Interviewer: How does an antibody grip a site where exposed hydrocarbon lies beside charged side chains and bare loop backbone?

Designer: It has to cover the greasy parts while giving buried polar groups a partner. The target is an HTH cro/C1-type domain-containing protein from Pseudohongiella, possibly just one domain of it. All structures and binding outcomes here are computed, not measured.

Interviewer: The target sequence is: MAIANMKRAALSATEREDFLRQQLLQTLTGRISEGELLRRLRKGILGLNQSEFAKIAGIARRSLSDLENDRGPATSATLNAAFGIFGIRLGLLPMNAELTKLLFSDFQAEEELPYQIRRFKEAKQGAVRAS

The starting antibody Fv is: VH: QVQLQQSGAELMKPGASVKISCKATGYNFTIFYMEWVKQRPGHGLEWIGEILPVTGNTHYNEKFKGKATFTADKSSNTAYMQLSSLTSEDSAVYYCARQGLFLSQKDGYWGQGTSVTVSS VL: DIKMTQSPSSMYASLGERVTITCKASQDISGYLNWFQQKPGKSPKTLIYRTTKLEDGVPSRFSGSGSGQDYSLTISSLEYEDMGIYYCLQLYKNPWTFGSGTKLEIK

Here is the predicted structure of the unmutated complex.
Amino acid sequence: MAIANMKRAALSATEREDFLRQQLLQTLTGRISEGELLRRLRKGILGLNQSEFAKIAGIARRSLSDLENDRGPATSATLNAAFGIFGIRLGLLPMNAELTKLLFSDFQAEEELPYQIRRFKEAKQGAVRAS
Amino acid sequence: QVQLQQSGAELMKPGASVKISCKATGYNFTIFYMEWVKQRPGHGLEWIGEILPVTGNTHYNEKFKGKATFTADKSSNTAYMQLSSLTSEDSAVYYCARQGLFLSQKDGYWGQGTSVTVSS
Amino acid sequence: DIKMTQSPSSMYASLGERVTITCKASQDISGYLNWFQQKPGKSPKTLIYRTTKLEDGVPSRFSGSGSGQDYSLTISSLEYEDMGIYYCLQLYKNPWTFGSGTKLEIK
């Protein structure tokens, strides 16, 4: 899906589902970060600026900005509050692709979950989030 | 917990306009589409359209463009549908319904219905 | 617009009987199909969403199936409380469209 269409924010209820699925796939395959995912969902599904979204999620605007721009670690509370608006929560994913395939029997093995594996490695090497 | 309370029955004359309210409680009113549905006696259901309260974005069934107008008041958590230039074809029960944030998620929250009767 | 052809329009069935209601869409709707029950004088109640998923509080005797254009609602063992009118709804494309309904009555 082209990024340029995100500014329209005019997705019908029908179109929201397809958009979410497409963005989640890109995140799980490592094509976009968690921060970019959140920015796309905020703009593409709800059409809100950061101040409006932060109020709805019950988080500080600065925390939202830091999360969306991948600046420093976010608390699990902040991640769950923000992504919870979209029915998404922080979870554990295997680093091992074969274990991931076993857990999701119908899941296609197309560089699946490489971003989550990469983020784990990056977190261990530098920006470890405190819970 | 989620509740949609609609305004009461309306008896209207042809050519008038009517505004039906749907007050939402038990969830974040602003980020979920509110759907509007028409049911005529002895007929099935027709989707009129939807409104996203936080932005005011609307999508209408083409058959109801010019007939129905949606608005939402975020301060009172209330969605409205106005029906204009009423005719006997507009006599029906009208429902509001909250759609889940995504279609693959739970929905099933319907208002109790508002009966509109247009008589000459 | 996507046309939903629901059948039968009405039926009588006995307690404990297996009941099947079908909806056919005029094009592929990729499983974006909900089932509703409406009892006399009441608002509709969602039974099944996204073809197969039971809404909260819906008895397990209800199940949905289908793909592409063809969808079914099944009641495995009919009970008195299951009387009413059943509707399917496609949510794949605007405008959303309903089936014409199936009135289920118990002999």

Numbering is sequential along each chain. Binder residues carry VH or VL, and all others are the target's. Where does the binder sit?

Designer: VH Phe102 in CDR-H3 lies against Arg16, Glu17, Leu20, Ile45 and Phe86, while VH Ser104 hydrogen-bonds to Glu17. CDR-H2 meets the target's loops, and VL reaches Thr14. Each trial modifies the template, the best design so far.

Interviewer: What does VH Thr55Tyr do?

Designer: This CDR-H2 threonine grazes Leu46 and Gly47. Predicted binding is weaker, and no reliable pose emerges. The ring may be too bulky.

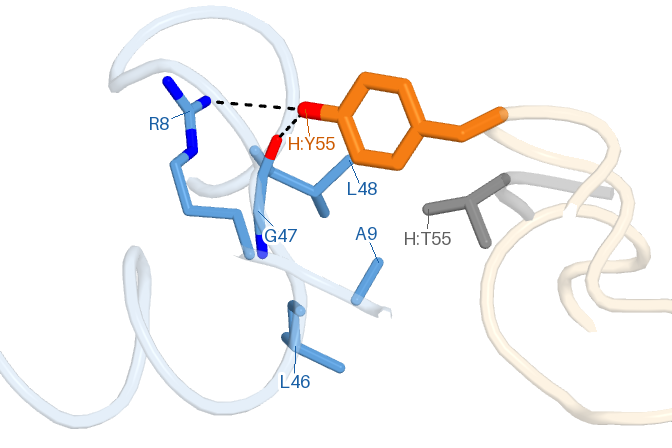
VH Thr55Tyr near Arg8, Leu46 and Gly47, with the old side chain gray, the new one orange and target residues blue. In every panel, a dashed line is a polar contact in that particular model; a bond that most other predictions lack is treated as absent in the text.

Interviewer: And VH Leu52Pro, in the same loop?

Designer: The leucine brushes Arg16, Ile45 and Leu46. The variant ranks about the same, so the template stays. Proline makes no lasting contact. Arg16 trades its hydrogen bond to the VH Ile31 backbone for bonds to VH Tyr33 and the VH Leu101 backbone.

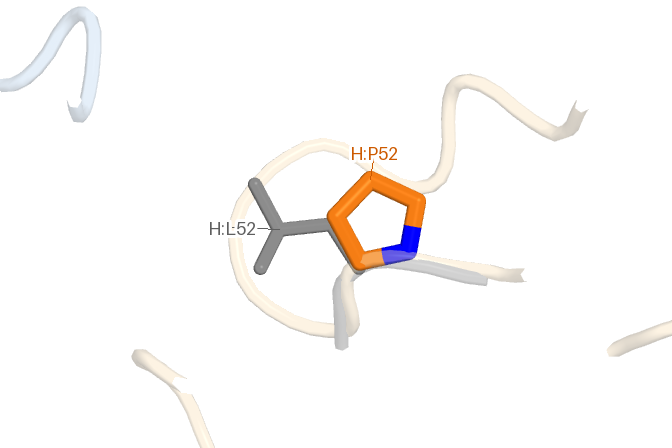
VH Leu52Pro, with the old binder laid onto the new pose.

Interviewer: What about VH Asn57Met/Leu101Val?

Designer: The asparagine hydrogen-bonds to the Ala9 backbone, and the leucine rests on Phe86. There is a large predicted loss, with no trustworthy pose. Losing a polar partner or shortening a hydrophobic side chain could each be responsible.

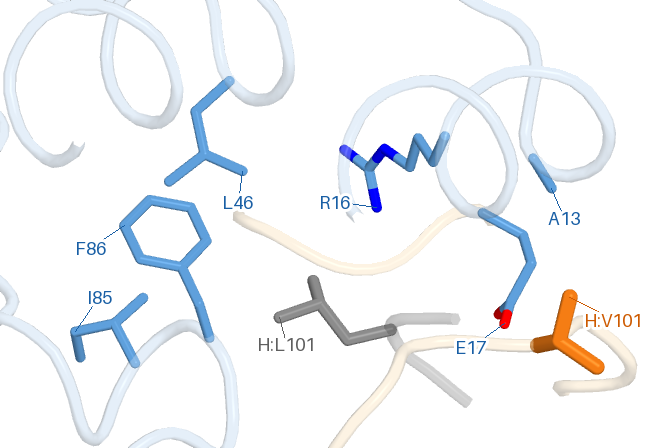
VH Leu101Val near Leu46, Ile85 and Phe86, with the variant laid onto the earlier pose.

Interviewer: How does VH Thr30Leu fare?

Designer: This CDR-H1 threonine hardly reaches Ile56. Computed binding goes up, making this the template. Leucine packs against Ile56, probably burying more hydrocarbon, although VH Phe102 loses contact with Leu20.

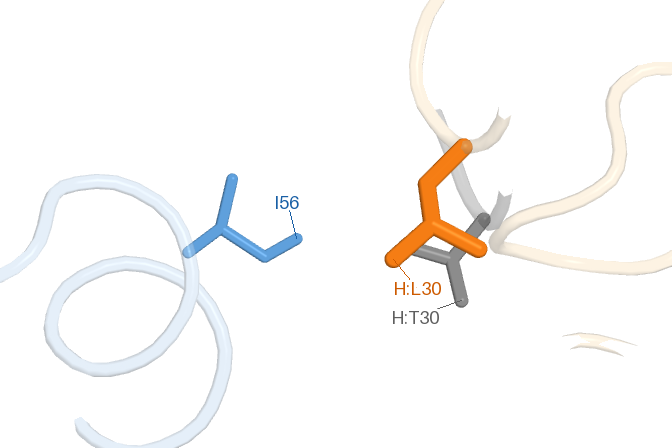
VH Thr30Leu beside Ile56.

Interviewer: And VH Met34Ile?

Designer: This CDR-H1 methionine has no consistent target contact. The mutation is predicted to boost binding and is kept. Isoleucine makes no contact either, but the pose shifts: Arg16 bonds to VH Tyr33 and the backbone of VH Leu101, which now meets Ile45. VH Leu52Pro produces those contacts without a gain, so they don't fully explain it.

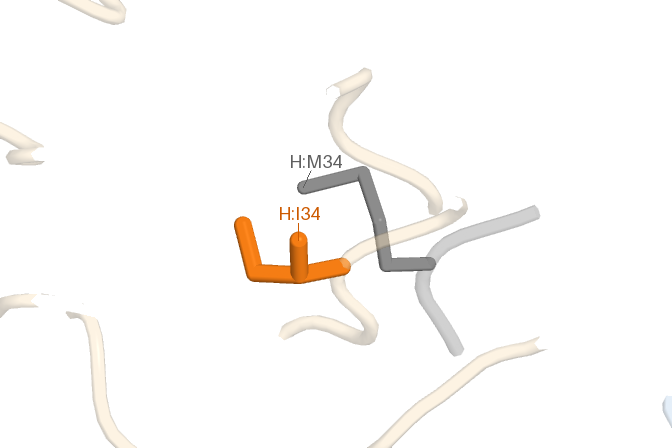
VH Met34Ile, with no target residue close enough to draw.

Interviewer: What happens with VH Gly100Thr?

Designer: The CDR-H3 glycine just skims Arg16. Predicted binding is essentially unchanged, and the template stands. Threonine also only skims it, apparently fitting without contributing.

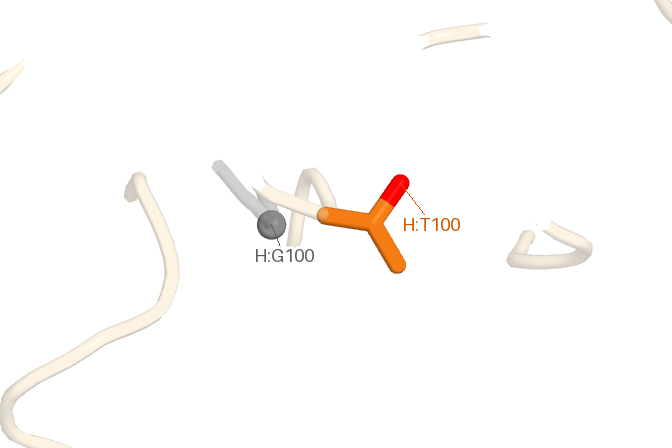
VH Gly100Thr, with no target residue near enough to show.

Interviewer: What does VH Asn57Asp bring?

Designer: The asparagine now lightly touches Ala10. The variant ranks far worse. Aspartate packs against Ala10, while Arg16 returns to its original partner and VH Leu101 leaves Ile45. A charged group may be costly to strip of water here.

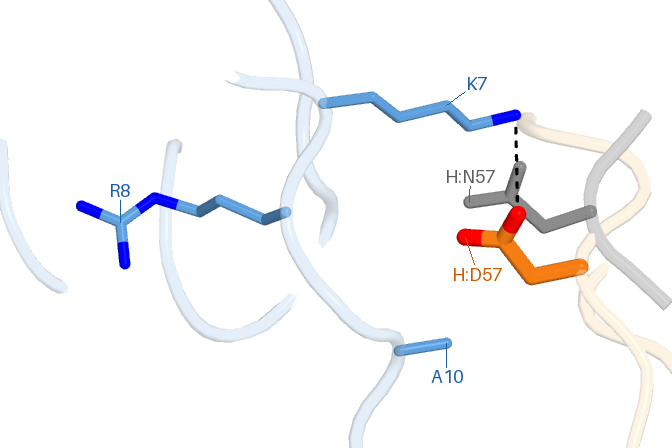
VH Asn57Asp near Lys7, Arg8 and Ala10.

Interviewer: And VH Thr55Leu/Leu103Met?

Designer: The threonine grazes Leu46 and Leu48, and the leucine sits on Ala13. Computed binding goes down sharply. VH Leu55 packs against Arg8 and Leu48, and VH Met103 bonds to Glu17 through its backbone. However, hydrogen bonds from VH Ser104 to Glu17 and VH His59 to the Ala10 backbone disappear. Those losses may outweigh the packing, though neither mutation is isolated.

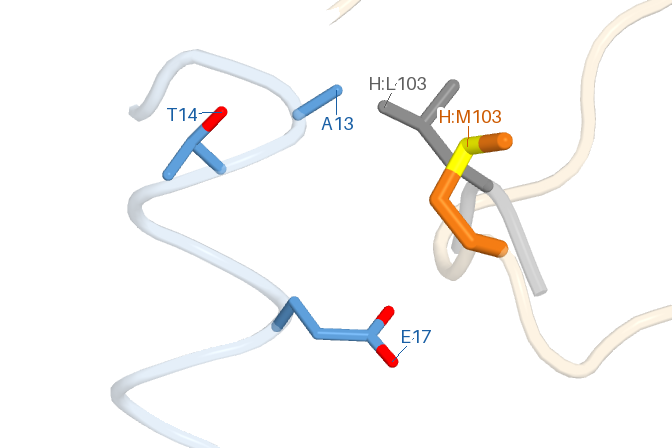
VH Leu103Met near Ala13, Thr14 and Glu17.

Interviewer: How about VH Leu30Ala/VL Asn94Pro?

Designer: In this template the leucine only brushes Ile56, as the CDR-L3 asparagine does Ser12. Predicted binding is much weaker. Alanine still skims Ile56, proline packs against Ser12, and VL Trp96 meets Ala13. These contacts don't explain the drop, which might reflect lost hydrocarbon or a constrained loop.

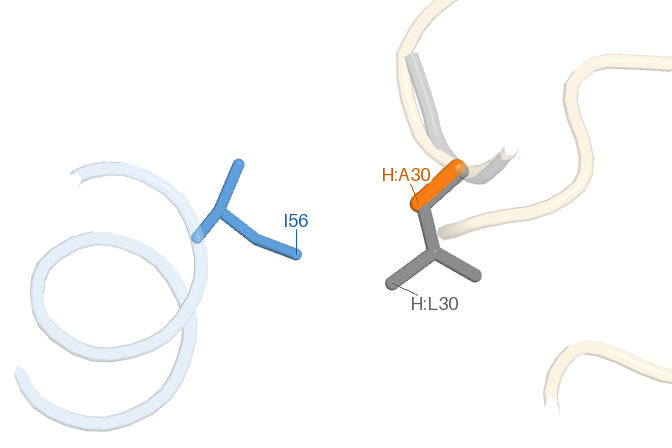
VH Leu30Ala beside Ile56.

Interviewer: What comes of VH Thr55Asn/VL Glu55Leu?

Designer: The threonine lightly touches Leu46 and Leu48, while the CDR-L2 glutamate has no regular contact. The result is a predicted gain, and both enter the template. VH Asn55 hydrogen-bonds to the Leu46 backbone, and VL Leu55 stays off the target. The new bond is a plausible reason, but an indirect VL contribution remains possible.

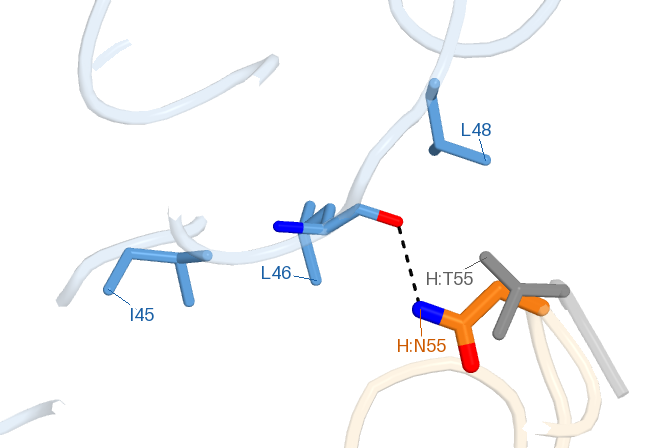
VH Thr55Asn near Ile45, Leu46 and Leu48.

Interviewer: Then VH Asn55Trp?

Designer: That replaces the asparagine bonded to Leu46, and it ranks far worse. Tryptophan keeps a bond to that backbone and packs against Arg8 and Leu46, so contacts alone don't account for it. Together with tyrosine and leucine, it suggests that large hydrophobic groups suit this position poorly.

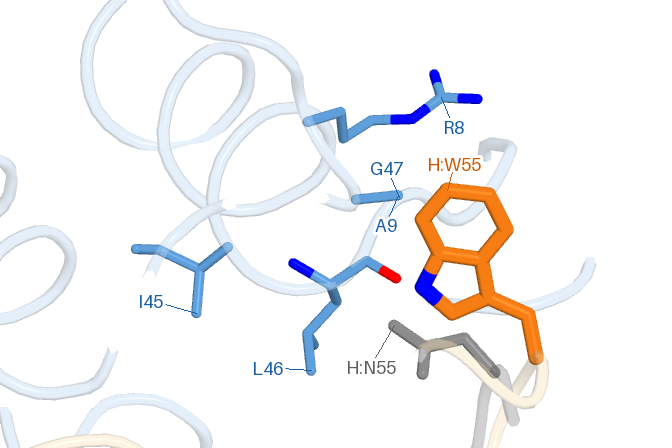
VH Asn55Trp near Arg8, Leu46 and Gly47.

Interviewer: What about VH Tyr33Lys/Asn57Asp?

Designer: The tyrosine lies against Arg16 and hydrogen-bonds to it, while the asparagine grazes Arg8 and Ala10. The pair is predicted to diminish binding. The pose shifts and aspartate forms a salt bridge with Arg8, but lysine puts positive charge beside Arg16. Repulsion may contribute, though the aspartate alone already gives a predicted loss on an earlier template.

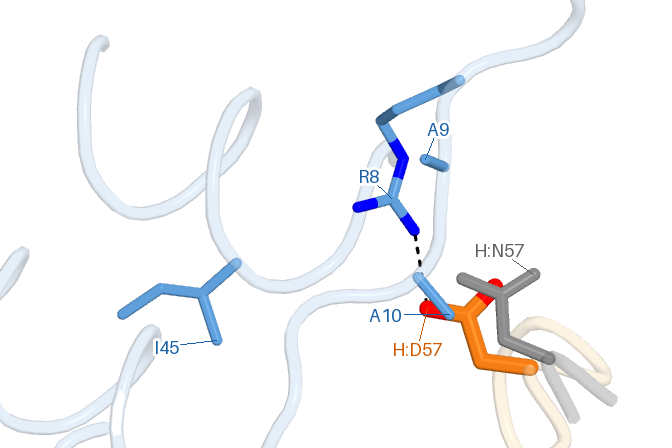
VH Asn57Asp near Arg8, Ala9 and Ala10.

Interviewer: And VL Tyr92Leu/Asn94Val?

Designer: The tyrosine's backbone hydrogen-bonds to Thr14, and the asparagine brushes Ser12. Computed binding goes down. Both replacements only graze those residues, and the Thr14 bond is gone, although VL Tyr32 gains one to Asp18. The mutations may reposition the CDR-L3 backbone.

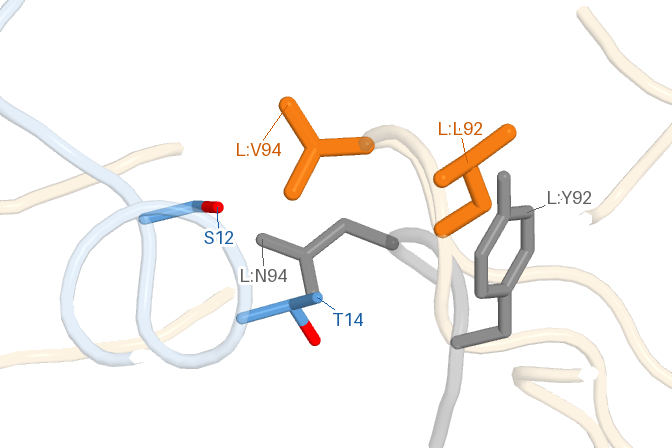
VL Tyr92Leu/Asn94Val near Ser12 and Thr14.

Interviewer: What does VH His59Phe/Phe102Pro do?

Designer: The histidine bonds to the Ala10 backbone, and the phenylalanine spans Arg16, Glu17, Leu20, Ile45 and Phe86. The predicted loss is large. In a shifted pose, VH Phe59 lies along Ala10, Leu11 and Ser12 but cannot make the bond. Proline misses Ile45 and Phe86. Either change could be costly.

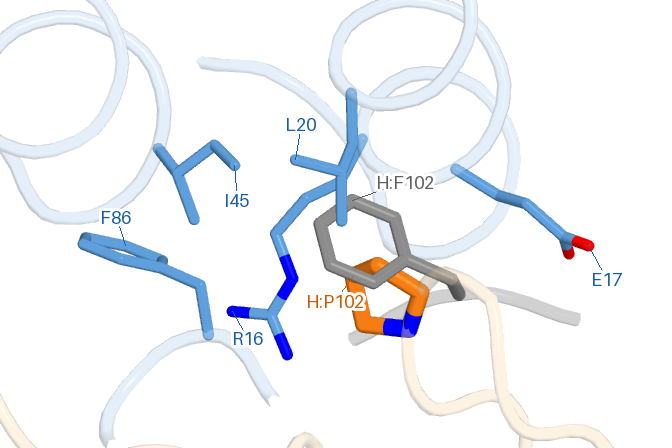
VH Phe102Pro near Arg16, Glu17, Leu20, Ile45 and Phe86.

Interviewer: And VH Phe102Tyr/VL Leu91Tyr?

Designer: The phenylalanine occupies that same patch, and the leucine barely reaches Thr14. The variant ranks worse. The pose moves and the VL Tyr91 backbone bonds to Thr14, but VH Tyr102 merely brushes Glu17. Its hydroxyl may be unwelcome among hydrophobic side chains, though the VL mutation could also matter.

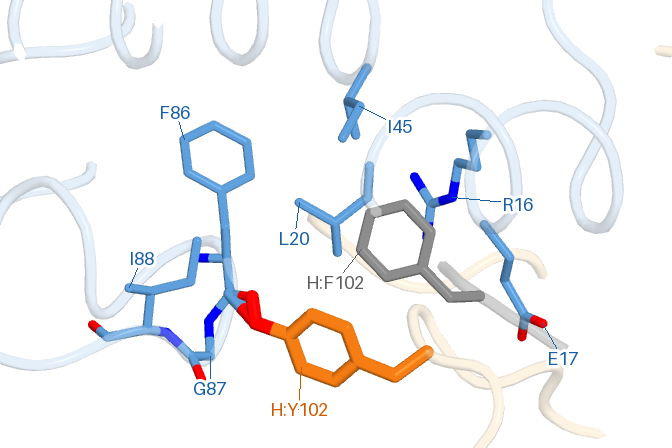
VH Phe102Tyr near Glu17, Leu20, Ile45 and Phe86.

Interviewer: Which design is best overall?

Designer: The one carrying VH Thr30Leu/Met34Ile/Thr55Asn and VL Glu55Leu. It ranks far better than the start, with a confidently predicted interface.

Its sequence is: VH: QVQLQQSGAELMKPGASVKISCKATGYNFLIFYIEWVKQRPGHGLEWIGEILPVNGNTHYNEKFKGKATFTADKSSNTAYMQLSSLTSEDSAVYYCARQGLFLSQKDGYWGQGTSVTVSS VL: DIKMTQSPSSMYASLGERVTITCKASQDISGYLNWFQQKPGKSPKTLIYRTTKLLDGVPSRFSGSGSGQDYSLTISSLEYEDMGIYYCLQLYKNPWTFGSGTKLEIK

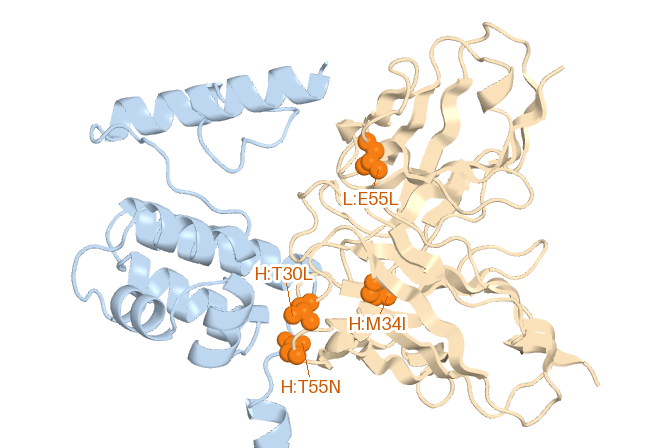
The final complex, with the target pale blue, the binder pale orange and mutated side chains as orange spheres.

Interviewer: So what does this target want?

Designer: The predictions favor a hydrophobic center, with VH Phe102 against Leu20, Ile45 and Phe86, VH Leu101 on Ile45 and Leu46, and VH Leu103 on Ala13. Around it they favor uncharged hydrogen-bond partners: VH Tyr33 for Arg16, VH Ser104 for Glu17, VH His59 and VH Asn55 for target backbone, and the VL Tyr92 backbone for Thr14. In CDR-H1, they prefer VH Leu30 near Ile56 and VH Ile34 behind the interface.

They disfavor bulk at VH 55 and aspartate at VH 57. On less direct evidence from paired mutations, they also argue against positive charge beside Arg16 and against replacing VH Phe102.